Nanobody design against an HTH arsR-type domain-containing protein

The target is an HTH arsR-type domain-containing protein from Maritalea.

Target sequence: MTNERHTTANNSSKNRDKMCVILSALADPVRLSIVEQLAEKGELPVGAISSPHSITAPAISRHLRVLESAGVIERRIDRQWRICSLQTTTIQNVIDWAQGLID

Starting nanobody, numbered sequentially rather than by an antibody scheme: EVQLQASGGGLVQPGGSLRLSCAASGIISKILYMSWYRQAPGKQREVVATIFFNGYIEYQDSVEGRFTISRDMAKNTVYLQMNSLKPEDTAVYFCNAKLSGSGRRDYWGQGTQVTVSS

Folding the sequences together gives this model.
Amino acid sequence: MTNERHTTANNSSKNRDKMCVILSALADPVRLSIVEQLAEKGELPVGAISSPHSITAPAISRHLRVLESAGVIERRIDRQWRICSLQTTTIQNVIDWAQGLID
Amino acid sequence: EVQLQASGGGLVQPGGSLRLSCAASGIISKILYMSWYRQAPGKQREVVATIFFNGYIEYQDSVEGRFTISRDMAKNTVYLQMNSLKPEDTAVYFCNAKLSGSGRRDYWGQGTQVTVSS
Repeated sequence: MTNERHTTANNSSKNRDKMCVILSALADPVRLSIVEQLAEKGELPVGAISSPHSITAPAISRHLRVLESAGVIERRIDRQWRICSLQTTTIQNVIDWAQGLID
Repeated sequence: EVQLQASGGGLVQPGGSLRLSCAASGIISKILYMSWYRQAPGKQREVVATIFFNGYIEYQDSVEGRFTISRDMAKNTVYLQMNSLKPEDTAVYFCNAKLSGSGRRDYWGQGTQVTVSS
């Protein structure tokens, strides 16, 4: 056996680790609600996410950081606003992973 | 590709009211938000009020409680109701639209003068 087998196994483990991070970020009712809102509206300023929810602004900020760190959302600065949007490539990775389970 | 037509400026006394209108036309389905800005002589242009596509609204602190931004979806028109006007509100007011997506283009309307004077 060559080093190629260990490299392939290591890459598969890294891909599993990445999926686990994504799924952990999505495994929360508030974070799912945020993701669903972004999917429906396309983009939202952080203030819009904080204002319509019945949870505190620091709690929303913590949820957004978890989603961003996992690559589920991205954000950009537009003037004074921090605009959040869904990372559709990350969502597609979850779709592809789940589809592979039932092939 | 978005055109903005702003109107409603004028001369008023302190404590008076004005309503500004900004009609949007063209390819408006990608508008993320519309804003009112103002620029007083010798000052930088500053945002006054913003309304996002989903209805979320923000105001500059100095106008909150006195100004109200609103939208008529059928007419694609955004309004700025300015009450309890003060001399420091004197400025040229500009309508702005920001598009979402790639390019993230800004569009600006013509300025309309608001003058608050005794």

All structures and outcomes here are computed predictions, untested by experiment.

The first step makes the swaps T50V, F52L and E58W in the nanobody's CDR2. The starting design has no reliable pose on the target, so the old residues have no assignable contacts. The predicted effect is negative, and the starting design stays. The variant is not reliably placed either, leaving no contacts to explain the result.

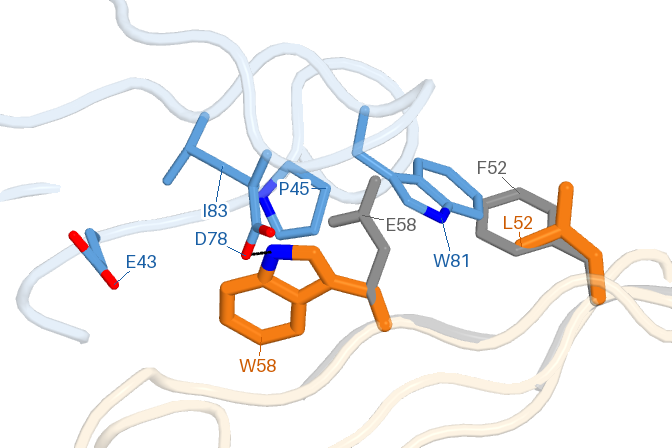
E58W and F52L near target P45, W81 and I83, with the old binder overlaid on the new pose, old side chains gray, new ones orange and target residues blue. Dashes in these pictures mark polar contacts in a single prediction; the discussion ignores those that don't recur across predictions.

Next come N96L, S102A and G103S in CDR3, again with no known contacts beforehand. Predicted affinity increases, and this becomes the best design so far. The nanobody now settles into a pose in which L96 grazes target R79, while A102 and S103 make no lasting contact. The swaps may help by shaping the loop, though none can be credited alone.

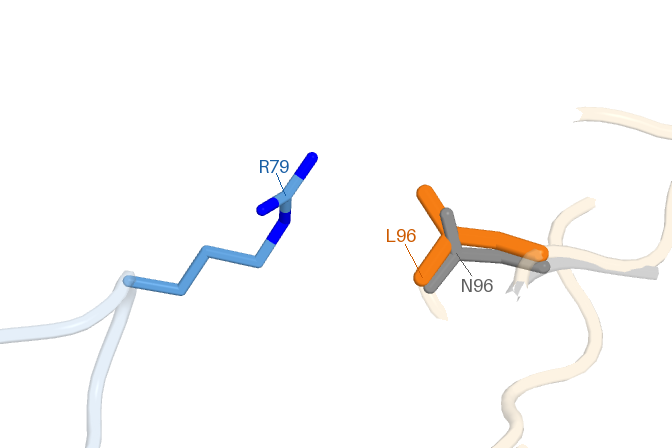
N96L beside target R79.

Y33R, F52M, Y56I and L96V follow. In CDR1, Y33 hydrogen-bonds to target D78 and rests against it and W81. F52 lies against target P45, W81 and I83, Y56 covers target P45, G47 and A48, and L96 grazes target R79. The modelled interaction gets much weaker, with no dependable pose. Three aromatic rings go at once, probably taking with them the broad surfaces that fit against the target's proline and tryptophan.

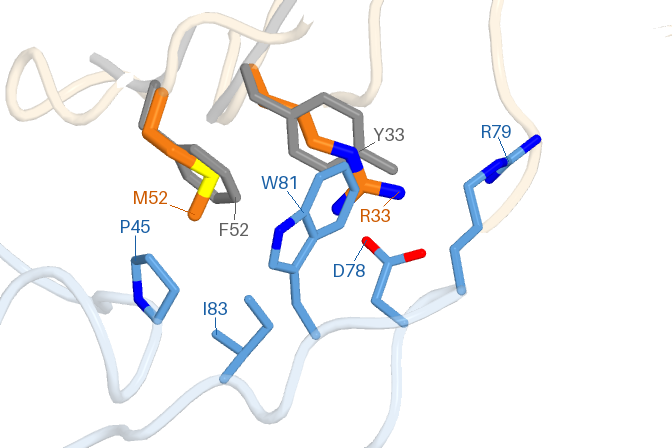
Y33R and F52M overlaid on the earlier pose, near target P45, D78 and W81.

The next step tries Y56H, S100D and R104L. Y56 covers target P45, G47 and A48, S100 touches target E43, and R104 lies against the like-charged target R76. Predicted affinity falls sharply, and the pose becomes uncertain. Histidine offers a smaller, more polar ring, and aspartate would put a negative charge beside target E43. Either could contribute.

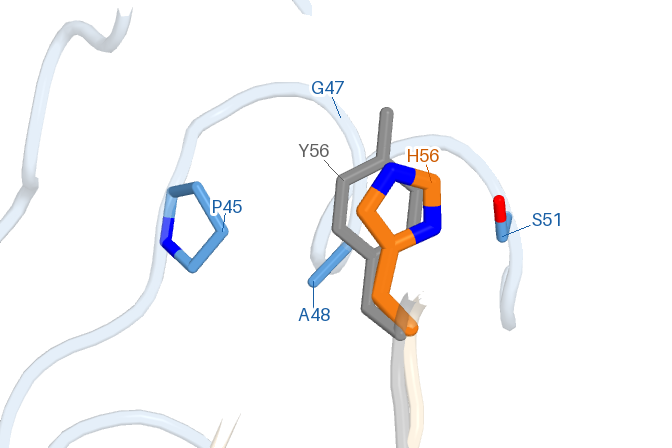
Y56H overlaid on the earlier pose, near target P45, G47 and A48.

N54S alone changes a CDR2 residue that rests against target L44. The swap is expected to enhance affinity and joins the best design so far. S54 lightly touches target K41 and L44, while nanobody S100 loses its close fit to target E43. The smaller side chain may seat the loop more comfortably, but the contacts offer no clear explanation.

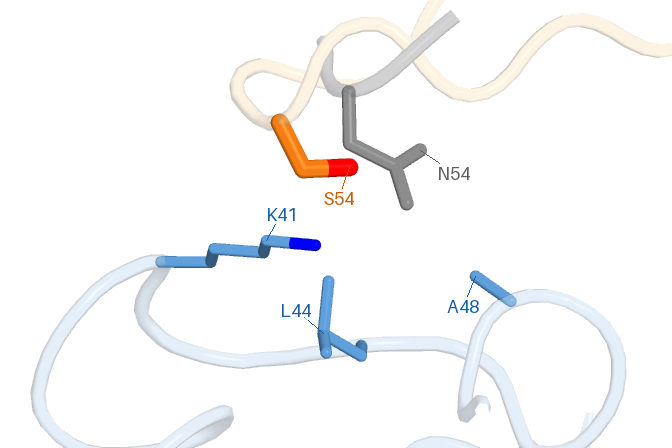
N54S near target K41, L44 and A48.

Y33F, S35I and R104I come next. At this stage Y33 hydrogen-bonds to target D78 and R79, S35 brushes target W81, and R104 forms a salt bridge with target E74 while lying against R76. The predicted effect is strongly negative, and no clear pose emerges. Phenylalanine keeps the ring but lacks tyrosine's hydrogen-bonding hydroxyl, a plausible cost that cannot be separated from the two new isoleucines.

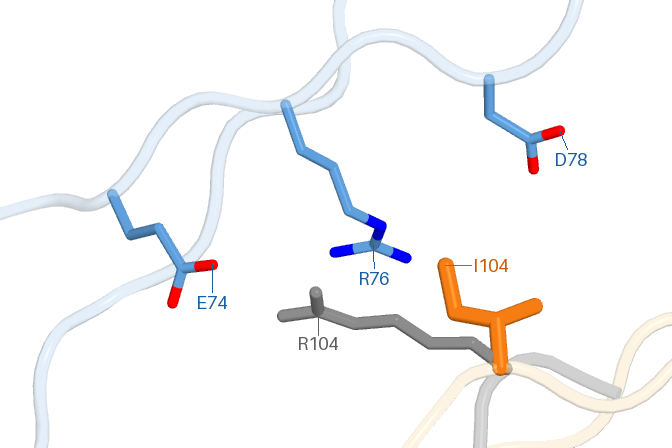
R104I overlaid on the earlier pose, near target E74, R76 and D78.

Another step combines L32N, S54M, Y56D and G101S. L32 sits against target E43 and I83, S54 skims target K41 and L44, Y56 covers the patch around target P45, and the G101 backbone hydrogen-bonds to target E43. Predicted affinity drops steeply, and the nanobody is no longer reliably placed. Small polar groups at 32 and 56 are probably poor substitutes for side chains that cover nonpolar surface.

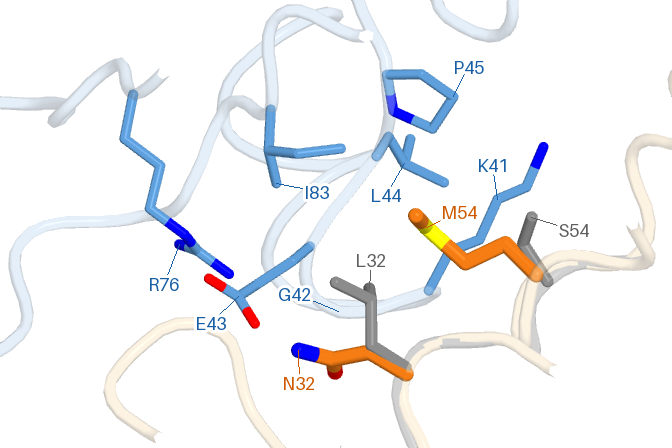
L32N and S54M overlaid on the earlier pose, near target K41, E43, L44 and I83.

Y33E, E58P, L96D and K98R alter the neighbors of target D78, R79 and W81. Y33 contacts all three, E58 hydrogen-bonds to and leans on target W81, L96 grazes target R79, and K98 forms a salt bridge with target D78 close to the positive R79. Together they are expected to reduce affinity greatly, leaving no settled pose. Glutamate at 33 could repel target D78, and proline at 58 would give up a hydrogen bond and may distort the backbone.

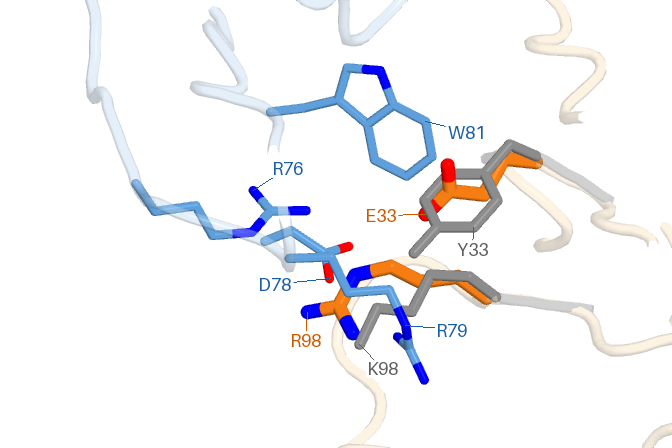
Y33E and K98R overlaid on the earlier pose, near target D78, R79 and W81.

Then come K30S, F52W, L96N and K98R. K30 has no lasting contact, F52 lies against target P45, W81 and I83, L96 grazes target R79, and K98 both touches and pairs with target D78. The modelled interaction gets weaker, although a pose survives. S30 remains out of contact, W52 keeps the same partners, N96 hydrogen-bonds to target R79, and R98 keeps the salt bridge but fits less closely. Elsewhere, Y33 loses its fit against target D78 and its bond to R79, and G101 loses its bond to target E43. The new hydrogen bond apparently fails to repay these disturbances.

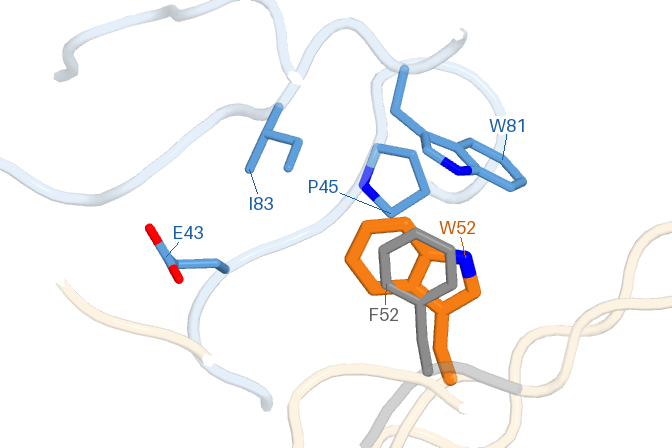
F52W near target P45, W81 and I83.

L32Y, F52T and Y56R change the residues that cover target P45 and I83, with L32 also reaching target E43, F52 target W81, and Y56 target G47 and A48. Predicted affinity decreases greatly, and the placement is unclear. Threonine and arginine probably cannot reproduce the fit of two rings around target P45, and tyrosine may be too bulky at 32.

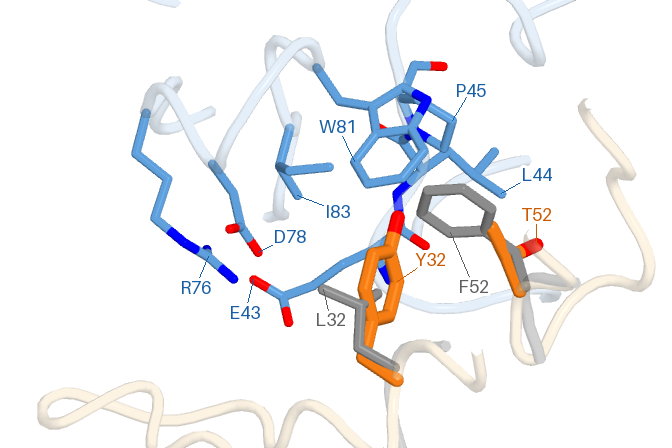
L32Y and F52T overlaid on the earlier pose, near target E43, P45, W81 and I83.

The following step makes L32R, F52Y, S54F and R104W. L32 and F52 share target I83, S54 skims target K41 and L44, and R104 meets target E74 and R76. The result is a far weaker modelled interaction with no trustworthy pose. Every replacement is larger, so crowding is plausible, as is the cost of bringing a charge next to target I83.

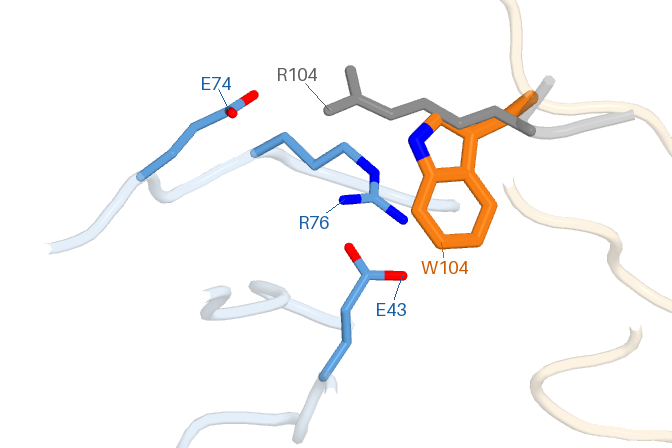
R104W overlaid on the earlier pose, near target E43, E74 and R76.

K98Y, S100V and R104S all fall in CDR3. K98 and R104 form salt bridges with target D78 and E74 respectively, and S100 just reaches target E43. The predicted effect is heavily negative, and the pose is unresolved. Neither salt bridge can form with these neutral replacements, but this step cannot show which loss, if either, matters.

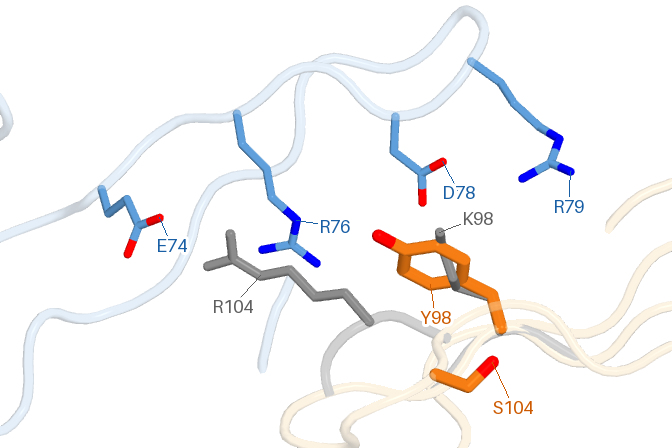
K98Y and R104S overlaid on the earlier pose, near target E74, R76, D78 and R79.

D106S alone changes a CDR3 aspartate that forms a salt bridge with target R79. Predicted affinity decreases. S106 makes no lasting contact, Y33 loses its hydrogen bond to target R79, and K98 no longer sits close to that arginine. The aspartate probably both attracts target R79 and holds it where Y33 can reach it, a benefit that seems to outweigh having like charges nearby.

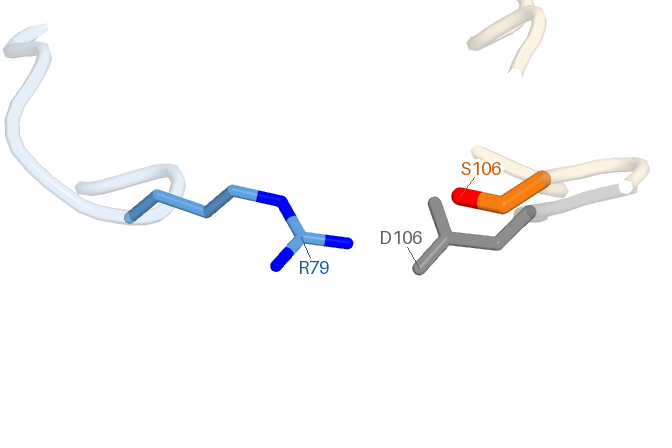
D106S beside target R79.

Next are S35L, T50L and G101K. S35 brushes target W81, T50 rests against it, and G101 bonds to target E43 through its backbone. These swaps are expected to reduce affinity substantially, and the pose becomes unreliable. Two leucines may crowd the tryptophan. Lysine might seem a good partner for target E43, but the existing backbone bond may depend on glycine's flexibility.

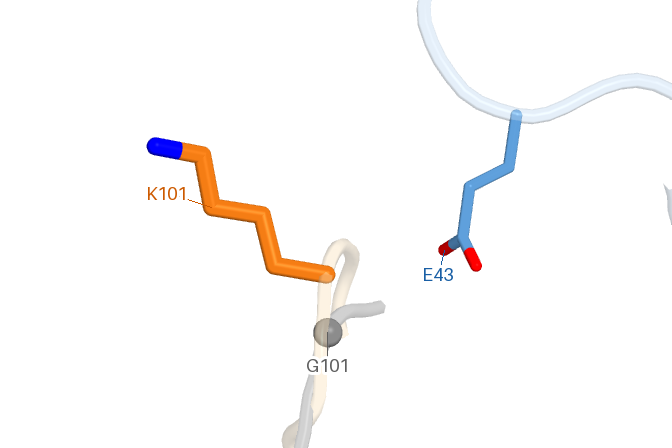
G101K beside target E43.

Y33Q, Y56K and R104K follow. Y33 engages target D78, R79 and W81, Y56 covers target P45, G47 and A48, and R104 meets target E74 and R76. The modelled interaction weakens severely, with no clear placement. Glutamine can still hydrogen-bond and lysine keeps the charge at 104, so the loss of both tyrosine rings is the likelier cause.

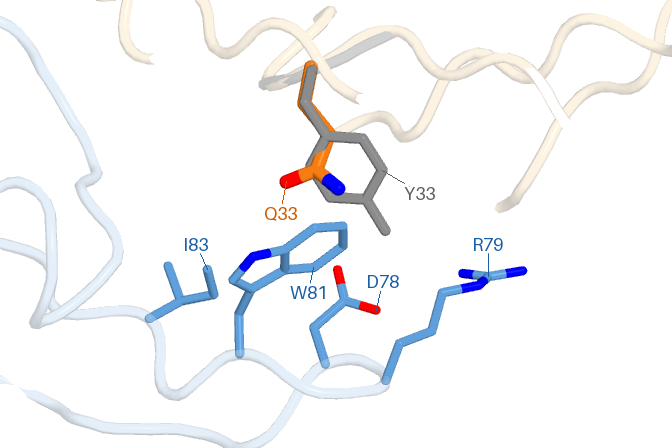
Y33Q overlaid on the earlier pose, near target D78, R79 and W81.

Another step brings L32I, F53T, S54T and D106A. L32 sits against target E43 and I83, F53 and S54 make only glancing contacts around target K41, and D106 pairs with target R79. Predicted affinity plunges, and no firm pose remains. Alanine cannot form the salt bridge, but serine at 106 cost less, so the other swaps may add to the damage. All three introduce branching next to the backbone, which can restrict a loop's shape.

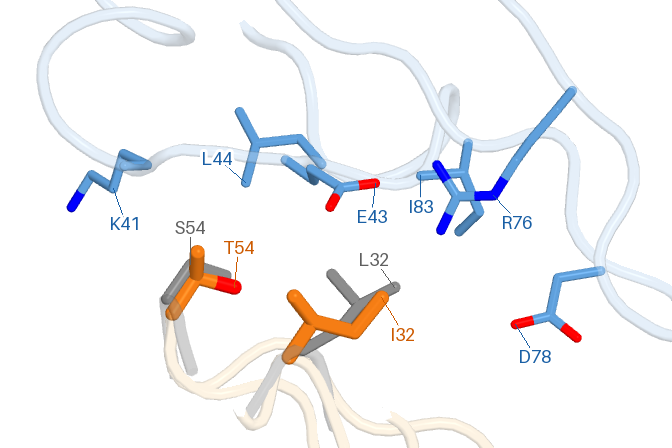
L32I and S54T near target K41, E43, L44 and I83.

Y33W, K98Y and S100N replace both Y33 and K98, which contact target D78, along with S100, which just reaches target E43. The predicted effect is very unfavorable, leaving the pose in doubt. Target D78 loses its lysine partner, and two enlarged side chains may compete for the space beside it.

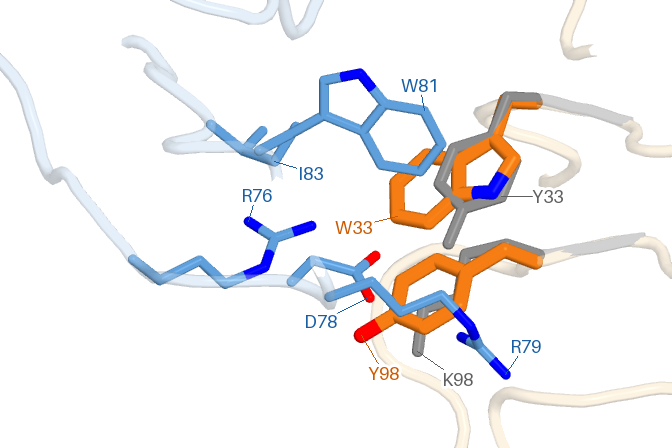
Y33W and K98Y overlaid on the earlier pose, near target D78, R79 and W81.

Then come I28V, K30S, F53S and R104G. I28 and K30 have no lasting contacts, F53 brushes target K41, and R104 pairs with target E74 while lying against the positive R76. The modelled interaction gets stronger, and all four swaps enter the best design so far. None of the new residues contacts the target steadily, but the G101 backbone gains a hydrogen bond to target R76. Glycine at 104 may relieve repulsion and let the loop approach, though no swap is isolated. The salt bridge to target E74 appears dispensable, so earlier setbacks involving R104 may stem from the accompanying swaps or the particular replacement.

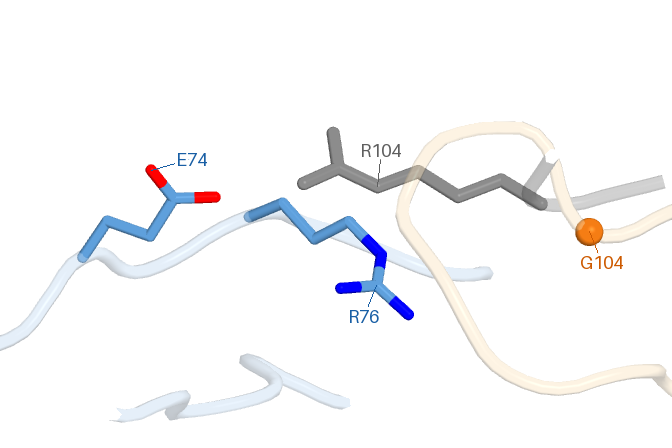
R104G near target E74 and R76.

L32I, S35Y, T50V and F52L are tried on that design. L32 sits against target E43 and I83, S35 and T50 border target W81, and F52 spans target P45, W81 and I83. Predicted affinity decreases markedly, with no convincing pose. Leucine at 52 lacks the flat ring, and tyrosine at 35 may crowd the tryptophan, suggesting that shape matters here as well as hydrophobicity.

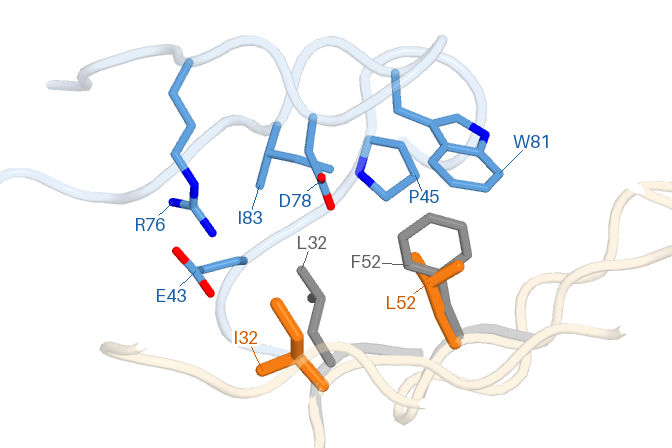
F52L and L32I overlaid on the earlier pose, near target E43, P45, W81 and I83.

The best design overall carries I28V, K30S, F53S, N54S, N96L, S102A, G103S and R104G. Its modelled interaction is far stronger than that of the starting design, and its interface is predicted with moderate confidence.

Final sequence: EVQLQASGGGLVQPGGSLRLSCAASGIVSSILYMSWYRQAPGKQREVVATIFSSGYIEYQDSVEGRFTISRDMAKNTVYLQMNSLKPEDTAVYFCLAKLSGASGRDYWGQGTQVTVSS

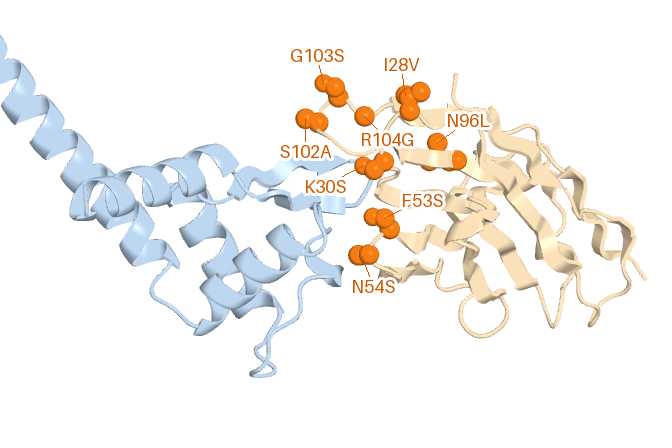
The final complex, with the target pale blue, the nanobody pale orange and side chains that differ from the start as orange spheres.

The predictions favor a nanobody that covers target P45, W81 and I83 with well-fitted nonpolar surface: leucine at 32, phenylalanine at 52 and tyrosine at 56, with T50 and the hydrogen-bonding E58 beside target W81. Target D78 and R79 suit complementary polar partners. Nanobody Y33 hydrogen-bonds to both, K98 pairs with target D78, and the acidic D106 pairs with target R79, which framework Y37 also bonds to. Small residues are favored at the edges, including serine at 54 near target K41 and glycine at 101 and 104, with the G101 backbone reaching target E43 and R76.

The predictions argue against removing the rings at 33, 52 and 56, crowding target W81, placing acids beside target E43 or D78, and giving up the charge at 98 or 106. Only serine at 54 and aspartate at 106 are supported by single swaps; the other preferences are inferred from contacts and combined changes.